Researcher: The target is a bacterial phage-related protein: MTNQRKLLYWEGSSKKDFKDFPIGVQKDMGVALFVVQLGGMPNSAKPWKGLGPGVYELVEDHRGDAFRAVYSVRIGDAVHVLHAFQKKSKSGIATPQPDVDLIEKRLKSVLARYGAGGRT

The starting minibinder is: MSKEQKKIIKFLKKNFSPKYFNEALKAVEKRGIVESFSEFIKQFLDLLEFIEGISMKEAYKKIESL

Backbone model:
């Protein structure tokens, strides 16, 4: 089976939220997402625990602020960006629950669309 | 590498951090998915257009002036 570049999809408002990041962060994360589309693992990626296999977060620090882009590669020919957000400069603080909930909701939505013909 | 290709790489290195640019280049070499230098360059120029709104035509104009 030949490897093909995965298609990139943006869930909900994630594309708009990504575009609000500083330009340098957009460039760095954009190149990282290209690596993911090639089937690779960019150095800035960390596993996102608790949602099963194939969910990762890109981590970029910029002027003391932390930016995150959470994506899934669970669907083999796709990269789905589930959520892009800034994590405030709270050292060692877990991701805020609203962001966690949104990521889970959007992942469930993706999986529902790729189920064997779902109810709709 | 042609003089034109060197100018394109110079332009891209001005616009993307060396760490990430080199990481992507390595991934392309390892995976064999991108079939040519032109396709590799197109990916970065598409990304630049997405992020900064610079059209491919505008980017090549800037490259030519280097």
């Amino acid at each position: 089976m030949t490897n093909q570049r995965k298609l990139l999809y943006w869930e909900g408002s994630s594309k708009k939220d990504f575009k609000d990041f500083p330009i340098g962060v957009q460039k760095d994360m954009g190149v990282a997402l290209f690596v993911v589309q090639l089937g690779g693992m960019p150095n800035s990626a960390k596993p996102w625990k608790g949602l099963g296999p194939g969910v990762y977060e890109l981590v970029e620090d910029h002027r003391g602020d932390a930016f995150r882009a959470v994506y899934s590669v669970r669907i083999g020919d796709a990269v789905h960006v589930l959520h892009a957000f800034q994590k405030k400069s709270k050292s060692g603080i877990a991701t805020p629950q609203p962001d966690v909930d949104l990521i889970e909701k959007r992942l469930k939505s993706v999986l529902a669309r790729y189920g064997a013909g779902g109810r709709t | 590498m042609s003089k034109e290709q060197k100018k394109i790489i110079k332009f891209l290195k001005k616009n993307f951090s060396p760490k990430y640019f080199n990481e992507a280049l390595k991934a392309v070499e390892k995976r064999g998915i991108v079939e040519s230098f032109s396709e590799f360059i197109k990916q970065f120029l598409d990304l630049l257009e997405f992020i900064e709104g610079i059209s491919m035509k505008e980017a090549y104009k800037k490259i030519e002036s280097l």

Modeller: All structures and binding effects discussed here are predicted, not measured.

Researcher: What does E23D+V28T do to binding?

Modeller: Predicted binding becomes weaker. The binder's shorter Asp23 still hydrogen-bonds to target Asn43 but no longer reaches Pro42. Its Thr28 loses valine's contact with target Phe34 and only grazes Leu38. Either loss of packing could be responsible.

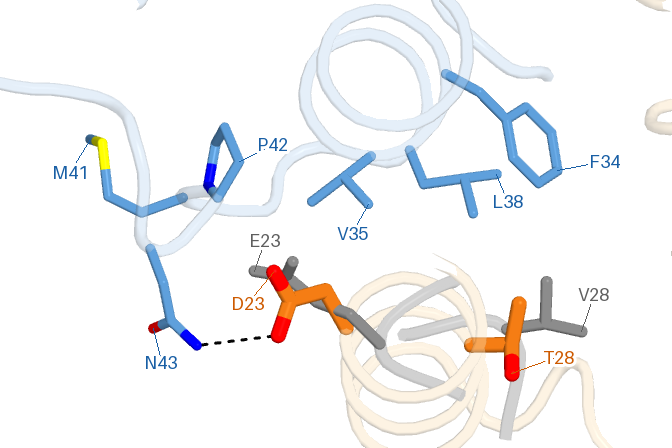
E23D+V28T near target Phe34, Leu38, Pro42 and Asn43, with old side chains gray, new ones orange and target residues blue. Only one of the repeated predictions is pictured each time, with dashes for its possible hydrogen bonds; the discussion ignores those that don't recur across predictions.

Researcher: Would Y20K+Q43W bind better or worse than the starting design?

Modeller: Neither; it is predicted to bind about the same. Binder Lys20 keeps tyrosine's contacts with target Asp28 and Val31, forms a salt bridge with Glu60 and hydrogen-bonds to Ser44. Binder Trp43 covers more surface, trading a hydrogen bond with target Arg5 for one with Gln37. Neither change is kept.

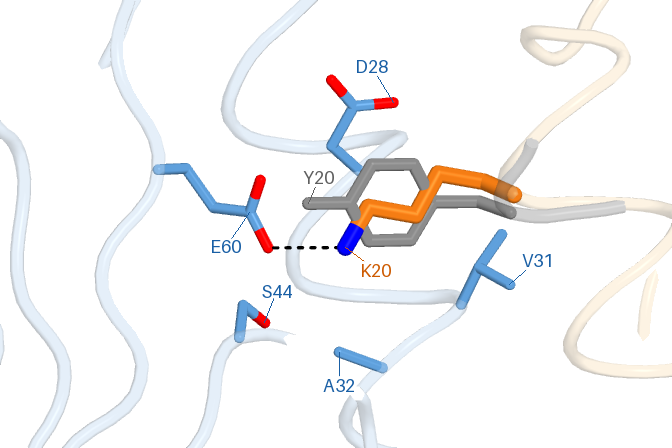
Y20K beside target Asp28, Val31, Ser44 and Glu60.

Researcher: How does E23Y+L48K compare in affinity?

Modeller: It falls far short in the prediction, with no reliable bound arrangement. Tyrosine may fit poorly where binder Glu23 meets target Pro42 and Asn43, or binder Lys48 may repel target Lys27, which the original leucine brushes.

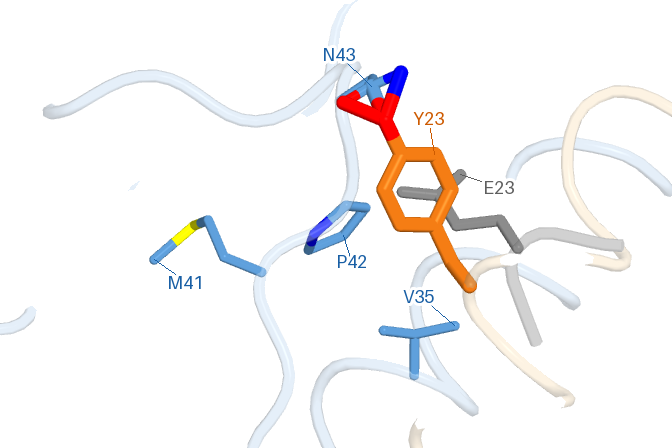
E23Y beside target Met41, Pro42 and Asn43.

Researcher: What consequence does Q43Y+F50E have?

Modeller: Essentially none for predicted binding, so the starting design remains the current lead. Binder Tyr43 hydrogen-bonds to the backbone of target Gly30 instead of to Arg5. Binder Glu50 gives up aromatic packing around target Trp10 and Phe18 but forms a salt bridge with Lys15. New polar bonds may offset the packing lost here and elsewhere.

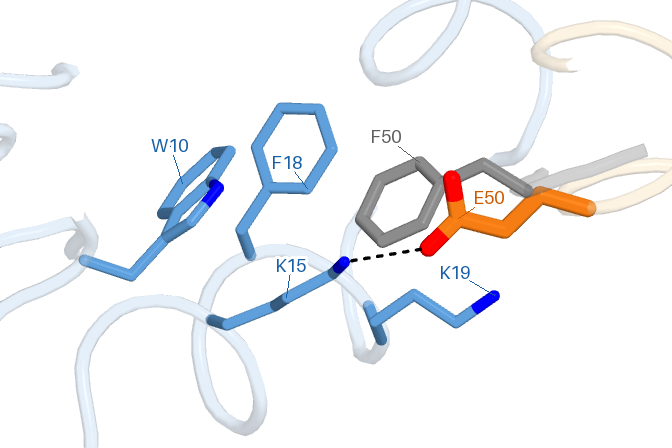
F50E beside target Trp10, Lys15, Phe18 and Lys19.

Researcher: Would F16Y+Y20I bind better or worse?

Modeller: Far worse, by prediction, and its placement is uncertain. Isoleucine cannot make binder Tyr20's hydrogen bond to target Glu60, while binder Tyr16 adds a hydroxyl where the loop's phenylalanine lies against target Lys27 and Val31. Either might be costly.

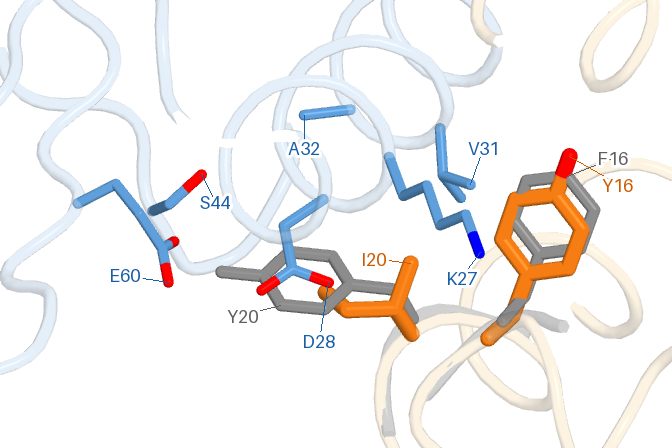
F16Y+Y20I near target Lys27, Asp28, Val31 and Glu60.

Researcher: How does Y20K+I33S compare with the current lead?

Modeller: Its predicted affinity matches closely, and it is not adopted. Binder Lys20 again pairs with target Glu60, apparently standing in for tyrosine. In the binder's loop, Ser33 loses isoleucine's contact with target Leu38 and scarcely reaches Asn3, suggesting that this packing is dispensable.

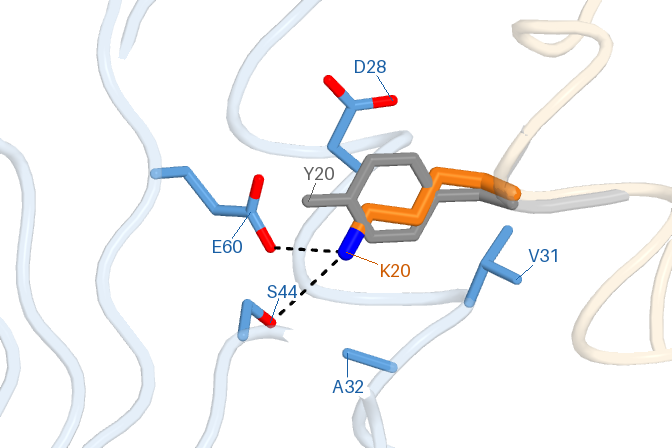
Y20K among target Asp28, Val31, Ser44 and Glu60.

Researcher: What happens to binding with A27F+I51W?

Modeller: It is predicted to become much weaker, and no dependable complex emerges. Binder Ala27 sits against target Val35, and binder Ile51 among target Ile23, Gln26 and Lys27. Both replacements are much larger, so crowding is plausible, though this mutant cannot show where.

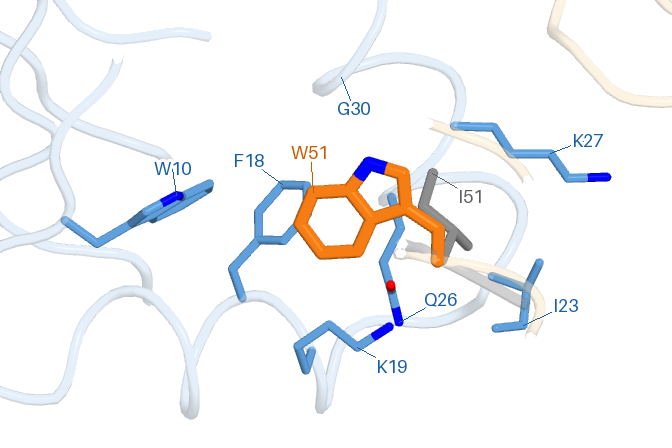
I51W overlaid on the earlier design's pose, near target Lys19, Ile23, Gln26 and Lys27.

Researcher: Would N15D+A24F do better or worse than the current lead?

Modeller: Far worse in predicted binding, with no trustworthy contacts to inspect. Binder Asn15 bonds to target Lys27 through its backbone, which aspartate retains. That casts some suspicion on the large ring replacing binder Ala24 against target Phe34.

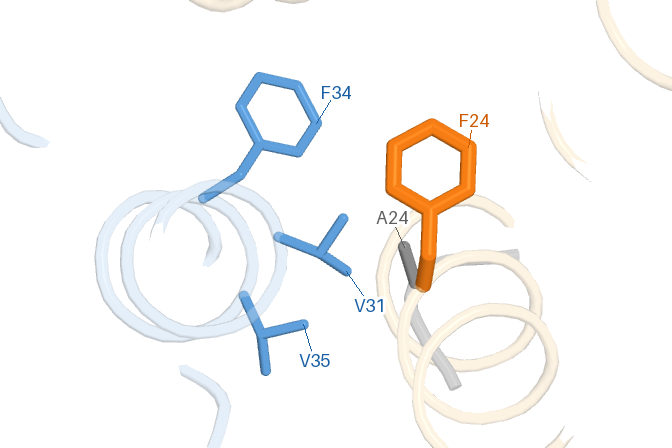
A24F beside target Val31, Phe34 and Val35.

Researcher: Where does E23N+E52Y stand in affinity?

Modeller: It is expected to fall far short, and its position on the target is unresolved. Tyrosine cannot form binder Glu52's salt bridge with target Lys27, and asparagine shortens the binder's reach toward target Pro42 and Asn43. Both could contribute.

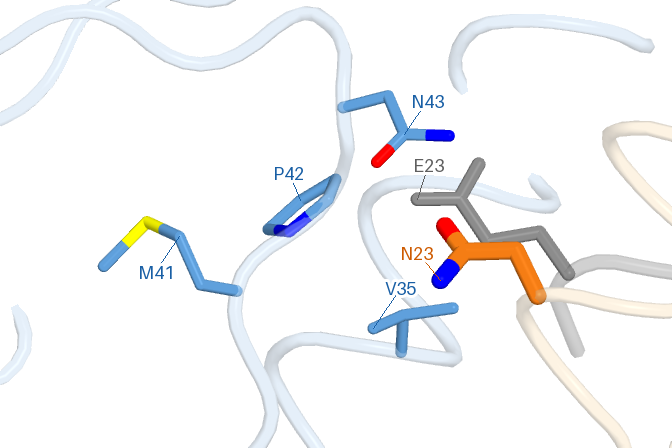
E23N beside target Met41, Pro42 and Asn43.

Researcher: What consequence does Q43G+F44M have?

Modeller: Predicted binding becomes stronger, making this the current lead. In the binder's third helix, Gly43 gives up glutamine's hydrogen bond to target Arg5, which now forms a salt bridge with binder Asp46. The binder's flexible Met44 retains phenylalanine's contacts with target Val31 and Phe34, and its Arg31 gains a hydrogen bond to the backbone of target Gln4. Removing glutamine may free Arg5 for a charged partner, or methionine may fit more comfortably; their effects cannot be separated.

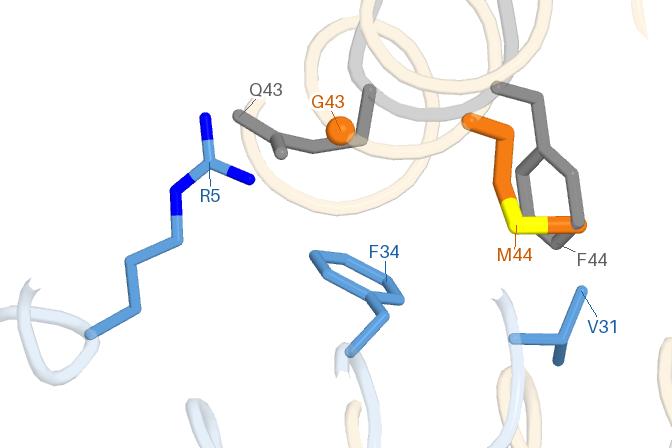
Q43G+F44M beside target Arg5, Val31 and Phe34.

Researcher: Would adding A24F+V28Y make it bind better or worse?

Modeller: Far worse, as modelled. Binder Phe24 loses alanine's contact with target Phe34 and only skims Val31 and Val35. Binder Tyr28 finds no lasting partner, where valine lightly touches target Leu38. The added bulk may keep the second helix from seating.

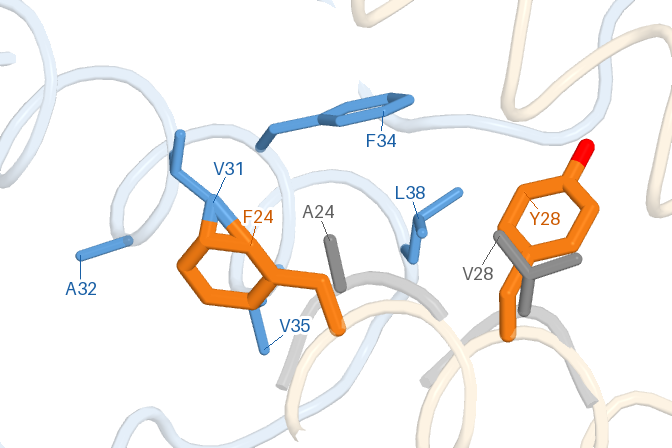
A24F+V28Y near target Val31, Phe34, Val35 and Leu38.

Researcher: How does A24F+K30I compare with the current lead?

Modeller: Its computed affinity falls far short. Binder Phe24 now spreads beyond target Phe34 to Val31, Val35 and Leu38, while binder Met44 loses target Val31. Binder position 30 makes no persistent contact with either side chain. The contacts alone do not explain so large a drop.

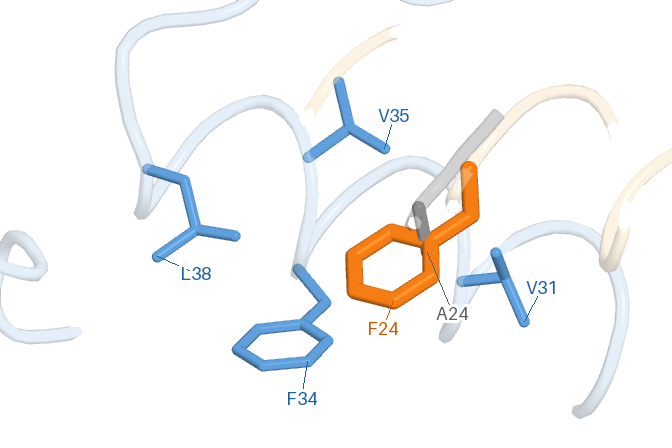
A24F among target Val31, Phe34, Val35 and Leu38.

Researcher: What does A27F+I51T do to binding?

Modeller: It strengthens predicted binding, and both changes join the current lead. Binder Phe27 extends alanine's contact with target Val35 to Leu38 and Gly40. Binder Thr51 stays against target Gln26 and Lys27 but loses Ile23 and the backbone hydrogen bond to Lys19. Binder Ser17 and Arg31 also lose hydrogen bonds. Burying more nonpolar surface may outweigh these losses, and the result points to tryptophan as the likelier problem in A27F+I51W.

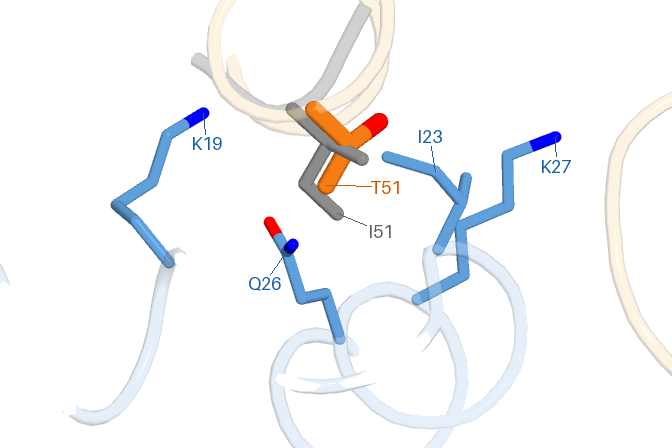
I51T beside target Lys19, Ile23, Gln26 and Lys27.

Researcher: Would F27I+L47V bind better or worse than that?

Modeller: Worse, according to the prediction. Binder Ile27 retains only target Leu38 from the ring's contacts. Binder Val47 still meets target Gly30 and Val31, but binder Phe40 loses target Phe34. Some hydrogen bonds return elsewhere, apparently without making up for the thinner hydrophobic packing.

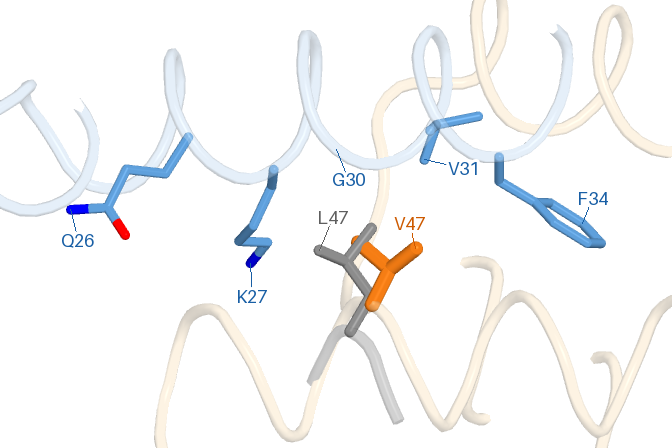
L47V beside target Gly30, Val31 and Phe34.

Researcher: How does the affinity of E23F+L48E compare?

Modeller: It is predicted to fall far below the current lead's, with no clear binding geometry. Phenylalanine's side chain cannot reproduce binder Glu23's hydrogen bonding to target Asn43. Binder Leu48 has only glancing contact with target Lys27, but a charge there might disturb the binder's own fold.

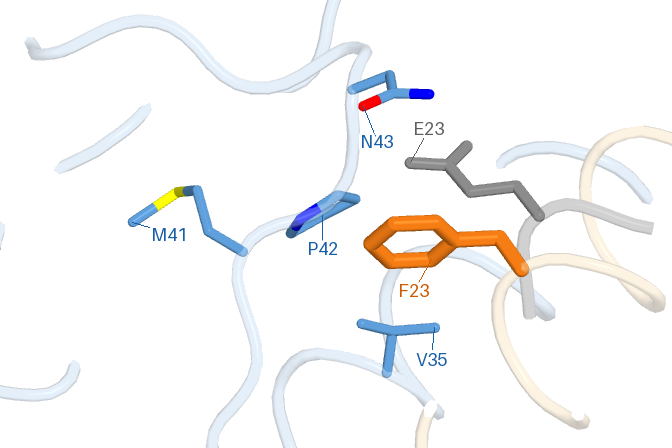
E23F beside target Met41, Pro42 and Asn43.

Researcher: What effect does F40V+F50Q have?

Modeller: Predicted binding becomes far weaker, and the mutant cannot be placed reliably. The binder loses the ring of Phe40, which rests on target Phe34, and that of Phe50, which lies against target Lys15, Phe18 and Lys19. Smaller valine and polar glutamine probably cover these surfaces less well.

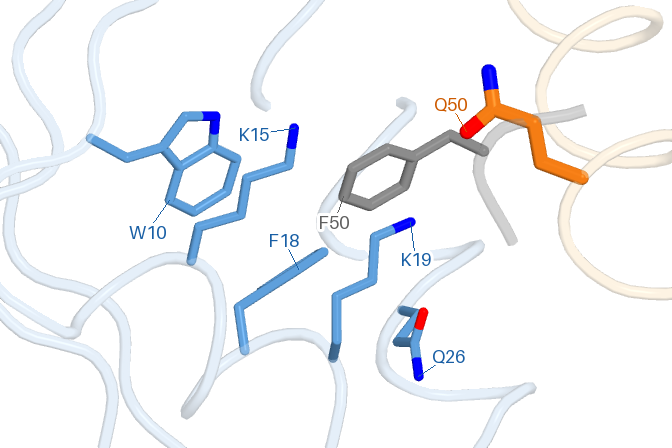
F50Q beside target Trp10, Lys15, Phe18 and Lys19.

Researcher: Which design comes out best overall?

Modeller: The one carrying A27F+Q43G+F44M+I51T. It is predicted to bind far better than the start, with a confidently modelled interface.

Its sequence is: MSKEQKKIIKFLKKNFSPKYFNEALKFVEKRGIVESFSEFIKGMLDLLEFTEGISMKEAYKKIESL

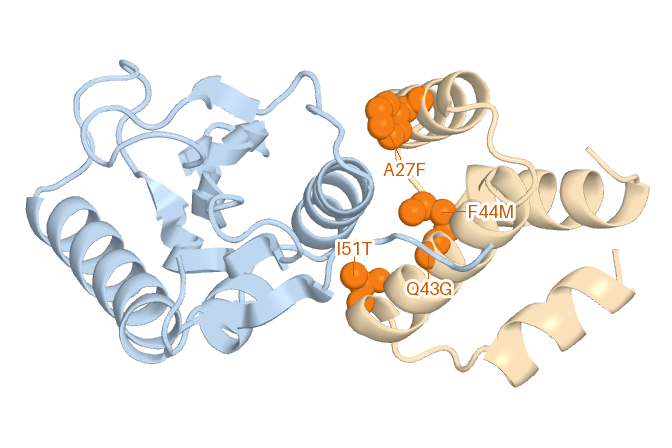
The final complex, with the target pale blue, the binder pale orange and side chains that differ from the start as orange spheres.

Researcher: What does this target want from a binder?

Modeller: The predictions favor hydrophobic cover for the target helix bearing Gly30, Val31, Phe34, Val35 and Leu38. The binder supplies it with aromatic Phe16, Phe27 and Phe40 and aliphatic Met44 and Leu47. Small residues at binder positions 43 and 51 suit this arrangement, though each is favored only as part of a pair of changes.

Around that patch, they favor polar partners: binder Glu23 for target Asn43, binder Asp46 for target Arg5, and binder Glu52 for target Lys27. Binder position 20 appears to accept tyrosine or lysine, both able to pack and bond to target Glu60. Binder Phe50 lies by target Lys15 and Phe18, where glutamate, which pairs with the lysine, is tolerated alongside Q43Y.

They argue against phenylalanine at binder position 24, tryptophan at 51, replacing Glu23 or Leu48, and shrinking Phe27 and Leu47 or Phe40 and Phe50 together. Each warning rests on paired changes, so the blame on any single residue remains an inference.